# An antibody Fv against an MmcQ-like protein

The target, an MmcQ-like protein from Bacteroidota: MEAEEIRNYCLNKKGVTEGFPFDETTLVFKVGGKMFLLMALEKQPLVFSAKNTADYNEELREQYSQISGAYHMNKTHWNSIICEGLKPEFIKKLIDDSYQLVYESLTKKIKLEINK

The starting Fv: VH: EVQLVQSGAEVKKPGSSVKVSCKASGYTFTRYSISWVRQAPGQGLEWMGEINPLLGYTYYAQKFQGRVTITADESTSTAYMELSSLRSEDTAVYYCARGPYYYFGPLDYWGQGTLVTVSS VL: NFMLTQPHSVSESPGKTVTISCTRSSGSSGKLRVQWYQQRPGSAPTTVIYRNNKRPSGVPDRFSGSIDSSSNSASLTISGLKTEDEADYYCQSWVPIDLQMVFGGGTKLTVL

Co-folded model of the target and the binder:
């Protein structure tokens, strides 16, 4: 998947905003004000960081050389994913997991606002 | 107590569709996935697909892509599996089972199974 | 092409120990991770081992699981066999890149 495809996939989810909160080249996607995906726009091959459970992140790192502990993030809950060599459906699943975990962490009020 | 209660047995003709329901109770429905697994008579277990009910994300086994549709209704805590274009080899017991959102966890609670018989 | 191969049947006497193998076929990369399910006749499966060697609450400690990376296989070991252990046993693994859950063919355990 290319950067624009990942961007569109994230933006099609409910309550998603994008921005550059850290620098000019790291595109960050948030749901309800919390980050669920970071994409390094200048990095080749394309890399994004996404959240998952501690157990799943560990298993993914063990199975795929493309997946490692996230740079600058809590490595227990965040992985860096090199997109090259991964099927689009697997990338989308990792994005879905991250969005859903962050969504679950939101307050009831924010969830209601997102689903209005 | 976690329970998954499925709809009753069905007899179907080839070419028709079947929709099996799975009502969950005893836990927060949106915090776990629901998988559908079938078992033909005298044979092993075969995964068909899953749904993450919170946001409705679905993932299907390649074999069933295009014939299976898995849905969920959060308001009734019920998942559904619909299989179309039925053939005699689709005769099986169909199970729903609760799993984690990630791929490496077990199916920890299973429904009682629904026998679907496809005969002319 | 990913397959999990189990023996079709195994048997052993009460009080003895049995081991059921689960071998991953063909060029899959990464560590093998398996769950084990018990299915008694006419019943739905239940989990007896998850993540290779962990037991759910309520599963007796005579059930254990292991991995042998050199042979690309997993094993379910049941010690102190009881007649109630007579059942079909399935291993299960996951192919994340293909979004596929895979079951072994099942092993019928007979307790004589």

Antibody residues carry VH or VL, and numbering runs sequentially along each chain. The site has two main helical stretches. The acidic one, target D55 to Q63, faces CDR-L1, CDR-L2 and CDR-H3. The other, target E89 to E104, faces CDR-H2, CDR-H3 and CDR-L3, with target Y64 and K87 in neighboring loops.

All structures and binding effects here are computed, not measured in a laboratory. Each mutant is built on and compared with the reference, the best design so far, initially the starting Fv.

## CDR-L3 and CDR-H2 along the target helix

Is it true that VL L99W binds less tightly than the reference? Yes, it is predicted to. This CDR-L3 leucine rests against target E89 and K93, whose side chains offer hydrocarbon stems beneath their charges. Tryptophan may fit that surface poorly, though the mutant cannot be placed reliably.

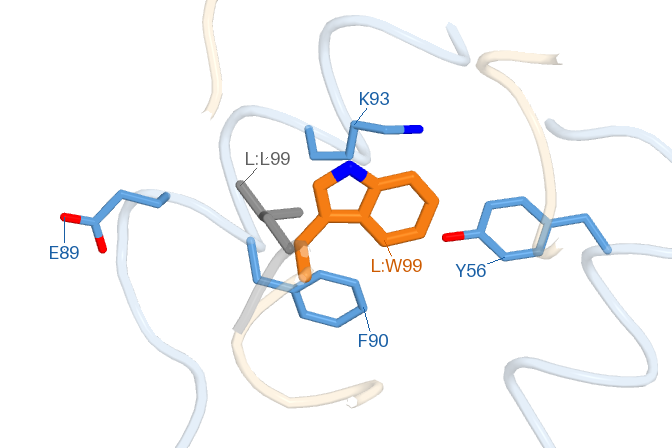
VL L99W near target Y56, E89, F90 and K93, with the old side chain gray, the new one orange and target residues blue. Dashes in these pictures mark polar contacts in a single prediction; the description keeps to bonds found in a majority of the models.

Does VH L54Q give the target a stronger partner? No, the prediction is a weaker one. In CDR-H2, the leucine lies against target Q100, Y103 and E104. The mutant's contacts are uncertain, but a polar amide probably covers the tyrosine ring less well.

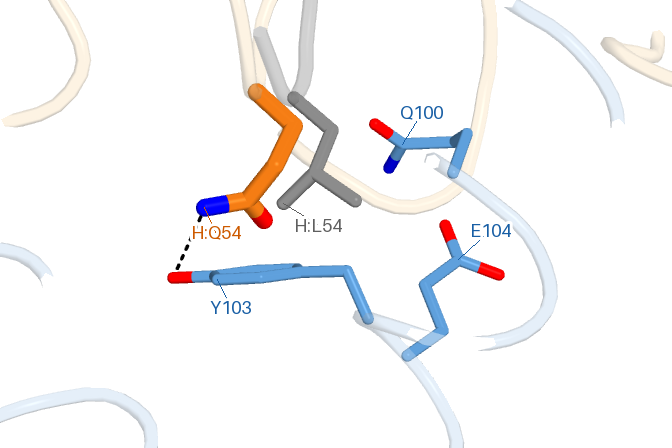
VH L54Q beside target Q100, Y103 and E104.

Is VL L99E good or bad for binding? Bad, as modelled. It replaces the leucine's nonpolar contact with a charge that could attract target K93 but also repel target E89. No dependable structure shows whether either happens.

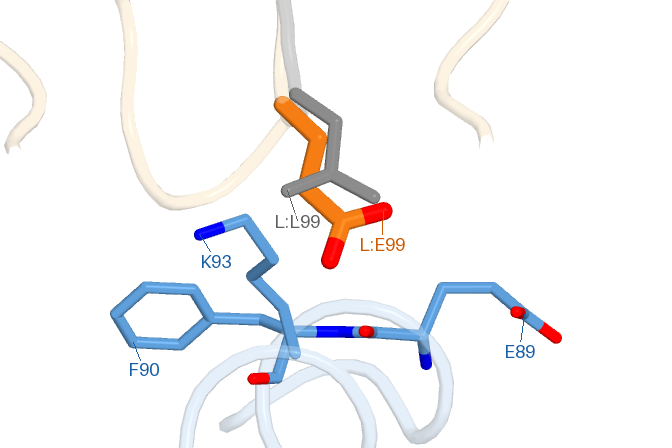
VL L99E laid onto the reference pose, with target E89, F90 and K93.

Does VH Y57W loosen binding? Yes, computed binding is weaker. The CDR-H2 tyrosine hydrogen-bonds to target K13 and leans on target D96. Tryptophan lacks the hydroxyl and needs more room, so crowding is plausible, although the mutant's position is unresolved.

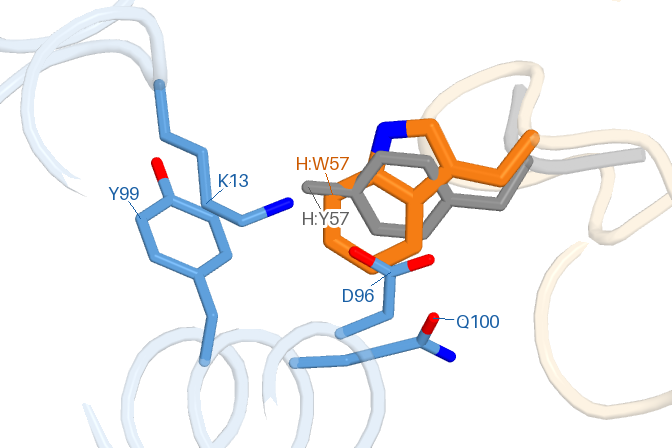
VH Y57W near target K13, D96, Y99 and Q100.

Would VH N52D + VL L99H make a stronger partner? No, a weaker one is expected. VH N52, in CDR-H2, only grazes target Q100, and aspartate adds a charge there. Histidine puts a polar ring where VL L99 meets target E89 and K93. With two mutations and no trustworthy pose, the loss cannot be assigned to either.

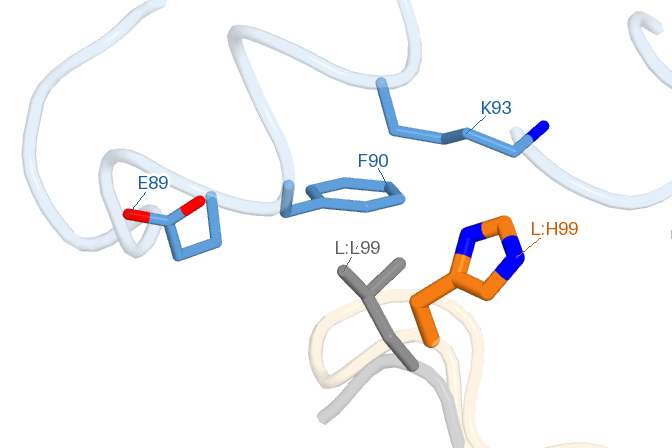
VL L99H laid onto the reference pose, with target E89, F90 and K93.

Does VH L55S help or hurt binding? It is predicted to hurt. This CDR-H2 leucine nestles among target Y99, Q100 and Y103. Serine is probably too small and polar for that aromatic patch, though its contacts remain unknown.

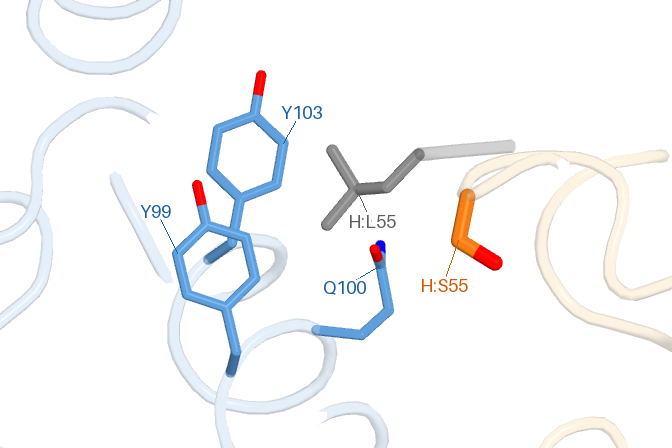
VH L55S beside target Y99, Q100 and Y103.

True or false: VH L55D binds less tightly than the reference? True, as computed. Again no clear pose emerges. Aspartate would bring a charge to target Y99 and Y103, but since neutral serine also loses, the missing nonpolar surface is the simpler inference. The starting Fv remains the reference.

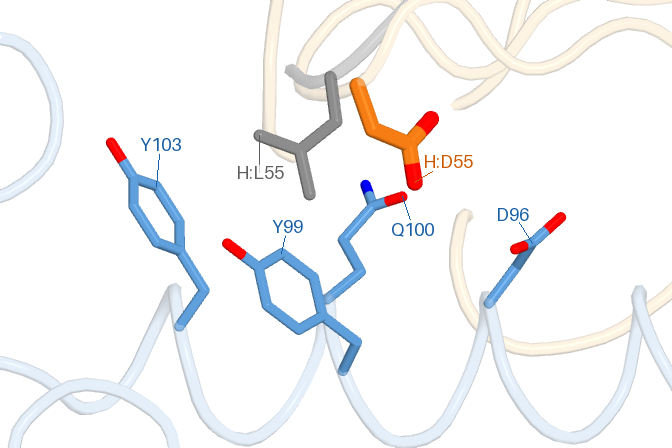
VH L55D laid onto the reference pose, with target D96, Y99, Q100 and Y103.

## CDR-L3 beside target Y64 and E59

Does VL I97D give the target a stronger partner? Yes, a far stronger one is predicted, and it becomes the reference. The isoleucine touches target Y64, L86 and F90, and its backbone hydrogen-bonds to that tyrosine. Aspartate keeps the backbone bond and the packing on target Y64, and adds a second hydrogen bond to it. This spot seemingly rewards a short hydrogen-bond acceptor despite its nonpolar neighbors.

Distant shifts may contribute too. VH T30 gains a backbone hydrogen bond to target Q100, and VH R31 a salt bridge with target E104. Meanwhile VH L54 leaves target E104, VH L55 leaves target Q100, and VH Y57 loses its bond to target K13.

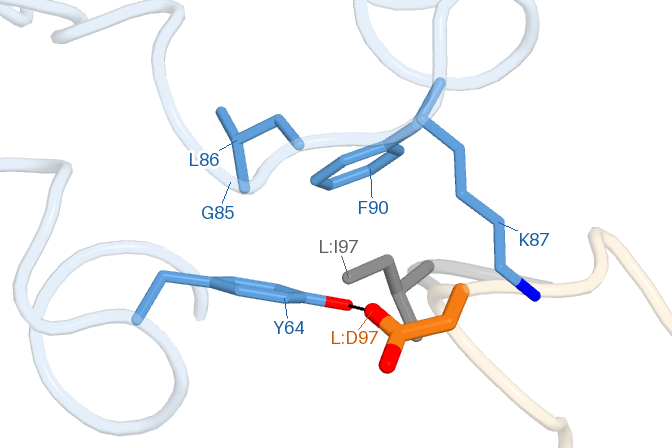
VL I97D among target Y64, L86, K87 and F90.

Is VL W94K good or bad for binding? Very bad, by prediction. The tryptophan only brushes target E59, so its contacts do not explain the loss, and the mutant has no reliable placement. The ring may support the antibody's own loops in a way lysine cannot.

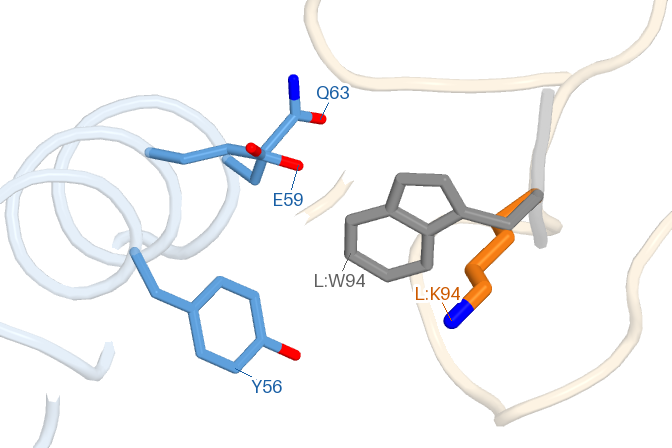
VL W94K near target Y56, E59 and Q63.

## Tyrosines and charged residues facing the two helices

Is it true that VH Y59E + VH Y101N binds less tightly? Yes, far less tightly in the model. VH Y59, in CDR-H2, rests on target K93. VH Y101, in CDR-H3, lies against target D97 and Q100, and makes hydrogen bonds from its backbone to target K93 and to the backbone of target L101. Removing both rings probably costs packing, but the mutant's geometry is uncertain and neither mutation is tested alone.

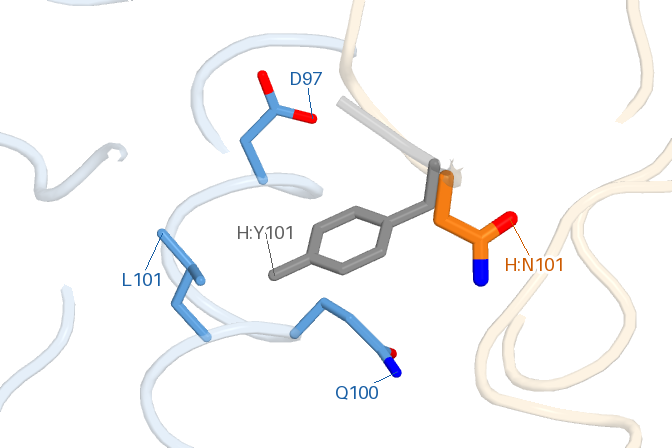
VH Y101N beside target D97, Q100 and L101.

Could VL K31F + VL R33L make a stronger partner? No, a far weaker one is predicted. In CDR-L1, VL K31 forms a salt bridge with target E62, and VL R33 with target E59 and E62. No convincing pose is found, but two nonpolar replacements would presumably leave these acids short of polar partners.

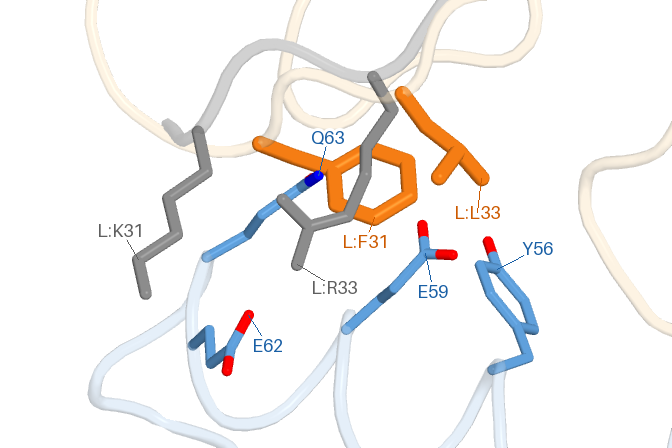
VL K31F + VL R33L laid onto the reference pose, with target Y56, E59, E62 and Q63.

Good or bad for binding: VH R31S + VL R33Y? Good, as computed, and both mutations join the reference. In CDR-H1, serine replaces the salt bridge to target E104 with a hydrogen bond. VL Y33 gives up two salt bridges but still lies against target E59 and hydrogen-bonds to target E62. Elsewhere, VH Y101 loses contact with target D97. Neutral hydroxyls appear able to serve these glutamates, although neither mutation can take the credit alone.

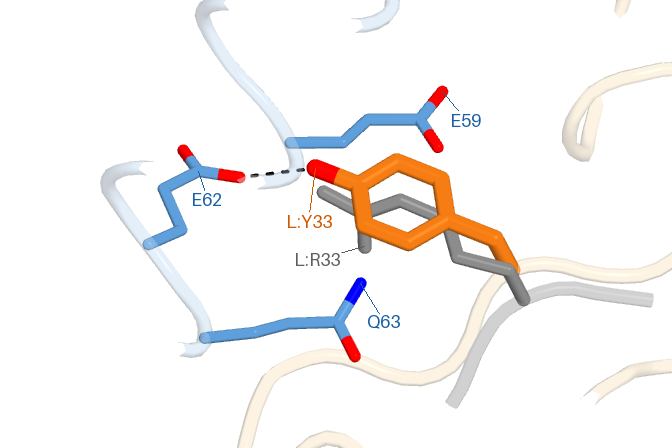
VL R33Y beside target E59, E62 and Q63.

## CDR-H3, CDR-L3 and CDR-H2 around target K87 to L101

Does VH Y101V + VL D98P bind less tightly than the reference? Yes, predicted binding is much weaker. Valine lacks the ring that covers target Q100 and the hydroxyl to reach the backbone of target L101. Proline removes the salt bridge from VL D98 to target K87 and may bend CDR-L3. Without a credible pose, either explanation remains possible.

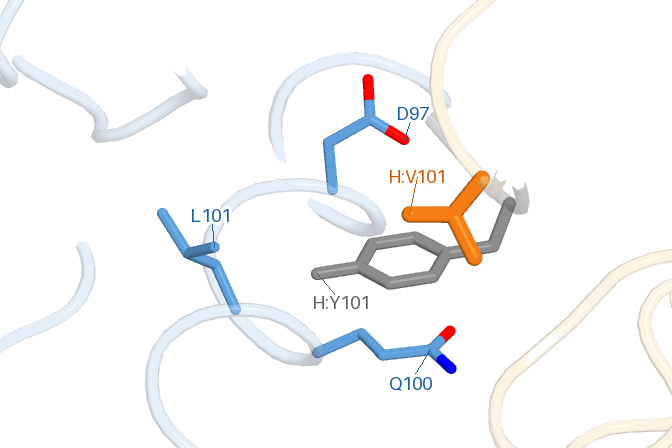
VH Y101V laid onto the reference pose, with target D97, Q100 and L101.

Does VH Y101Q + VL D97E offer the target a stronger partner? No, a weaker one, as modelled. Glutamine hydrogen-bonds to target Q100 but loses the tyrosine's packing and its bonds to target K93 and L101. Glutamate keeps the aspartate's contacts with target Y64 and F90, and also reaches target K87, bonding to its backbone.

VH L54 and VH L55 gain packing overall, while VH T30 and VH S31 lose their hydrogen bonds. The new contacts apparently do not repay the lost ones, and each mutation's share is unknown.

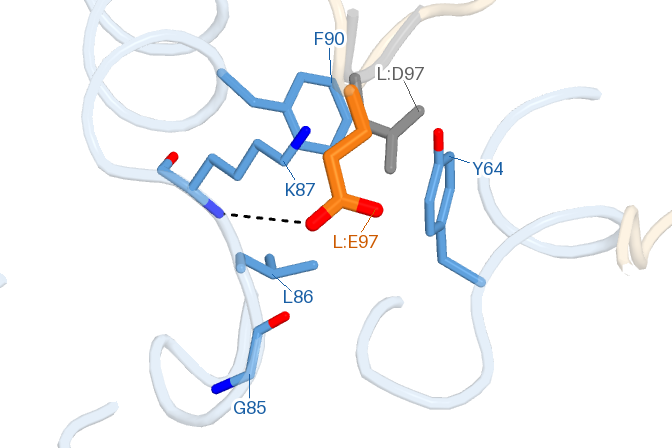
VL D97E among target Y64, L86, K87 and F90.

Is VH Y57T good or bad for binding? It is predicted to be good, and is carried forward. The tyrosine now lies against target Y9 and D96, whereas threonine scarcely reaches the latter. Elsewhere, VH Y102 gains contact with target Y56. The local contacts do not explain the gain, but a smaller side chain may let the Fv settle better, consistent with tryptophan's loss here in the starting Fv.

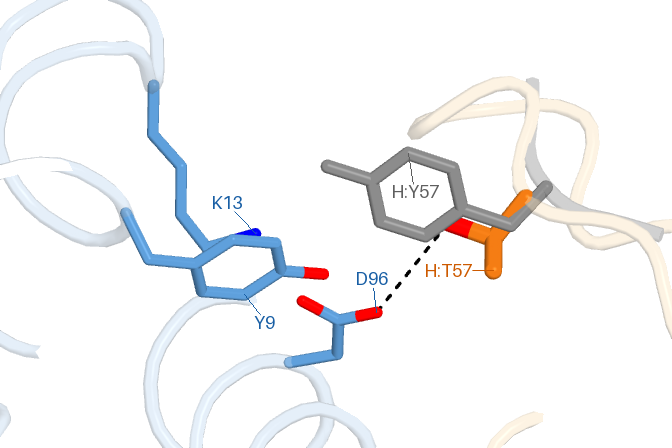
VH Y57T near target Y9, K13 and D96.

## The whole interface

The best design carries VH R31S + VH Y57T + VL R33Y + VL I97D. It has a confidently modelled interface and is predicted to bind far better than the starting Fv.

Its sequence: VH: EVQLVQSGAEVKKPGSSVKVSCKASGYTFTSYSISWVRQAPGQGLEWMGEINPLLGTTYYAQKFQGRVTITADESTSTAYMELSSLRSEDTAVYYCARGPYYYFGPLDYWGQGTLVTVSS VL: NFMLTQPHSVSESPGKTVTISCTRSSGSSGKLYVQWYQQRPGSAPTTVIYRNNKRPSGVPDRFSGSIDSSSNSASLTISGLKTEDEADYYCQSWVPDDLQMVFGGGTKLTVL

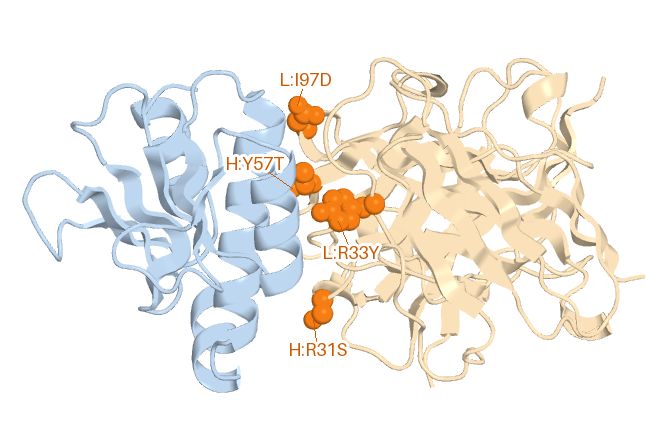
The final complex, with the target pale blue, the Fv pale orange and side chains that differ from the start as orange spheres.

What does this target want from a binder? In CDR-L3, the predictions most clearly favor VL D97, a short acceptor beside target Y64. They also prefer VL L99 to tryptophan or glutamate against target E89 and K93, and strongly prefer VL W94 to lysine. In CDR-H2, they favor nonpolar VH L54 and VH L55 against target Y103 and Y99, with small VH T57 in place of a bulky ring.

Paired mutations give less certain advice. They favor keeping aromatic VH Y101 over target Q100 and acidic VL D98 beside target K87, and perhaps VH Y59 on target K93. Opposite target E62 and E104, they favor hydrogen-bond donors such as VL Y33 and VH S31, which need not be charged. The main things to avoid are polar replacements for the contact leucines, loss of the VL W94 or VH Y101 rings, and purely nonpolar side chains in CDR-L1 facing the acidic helix.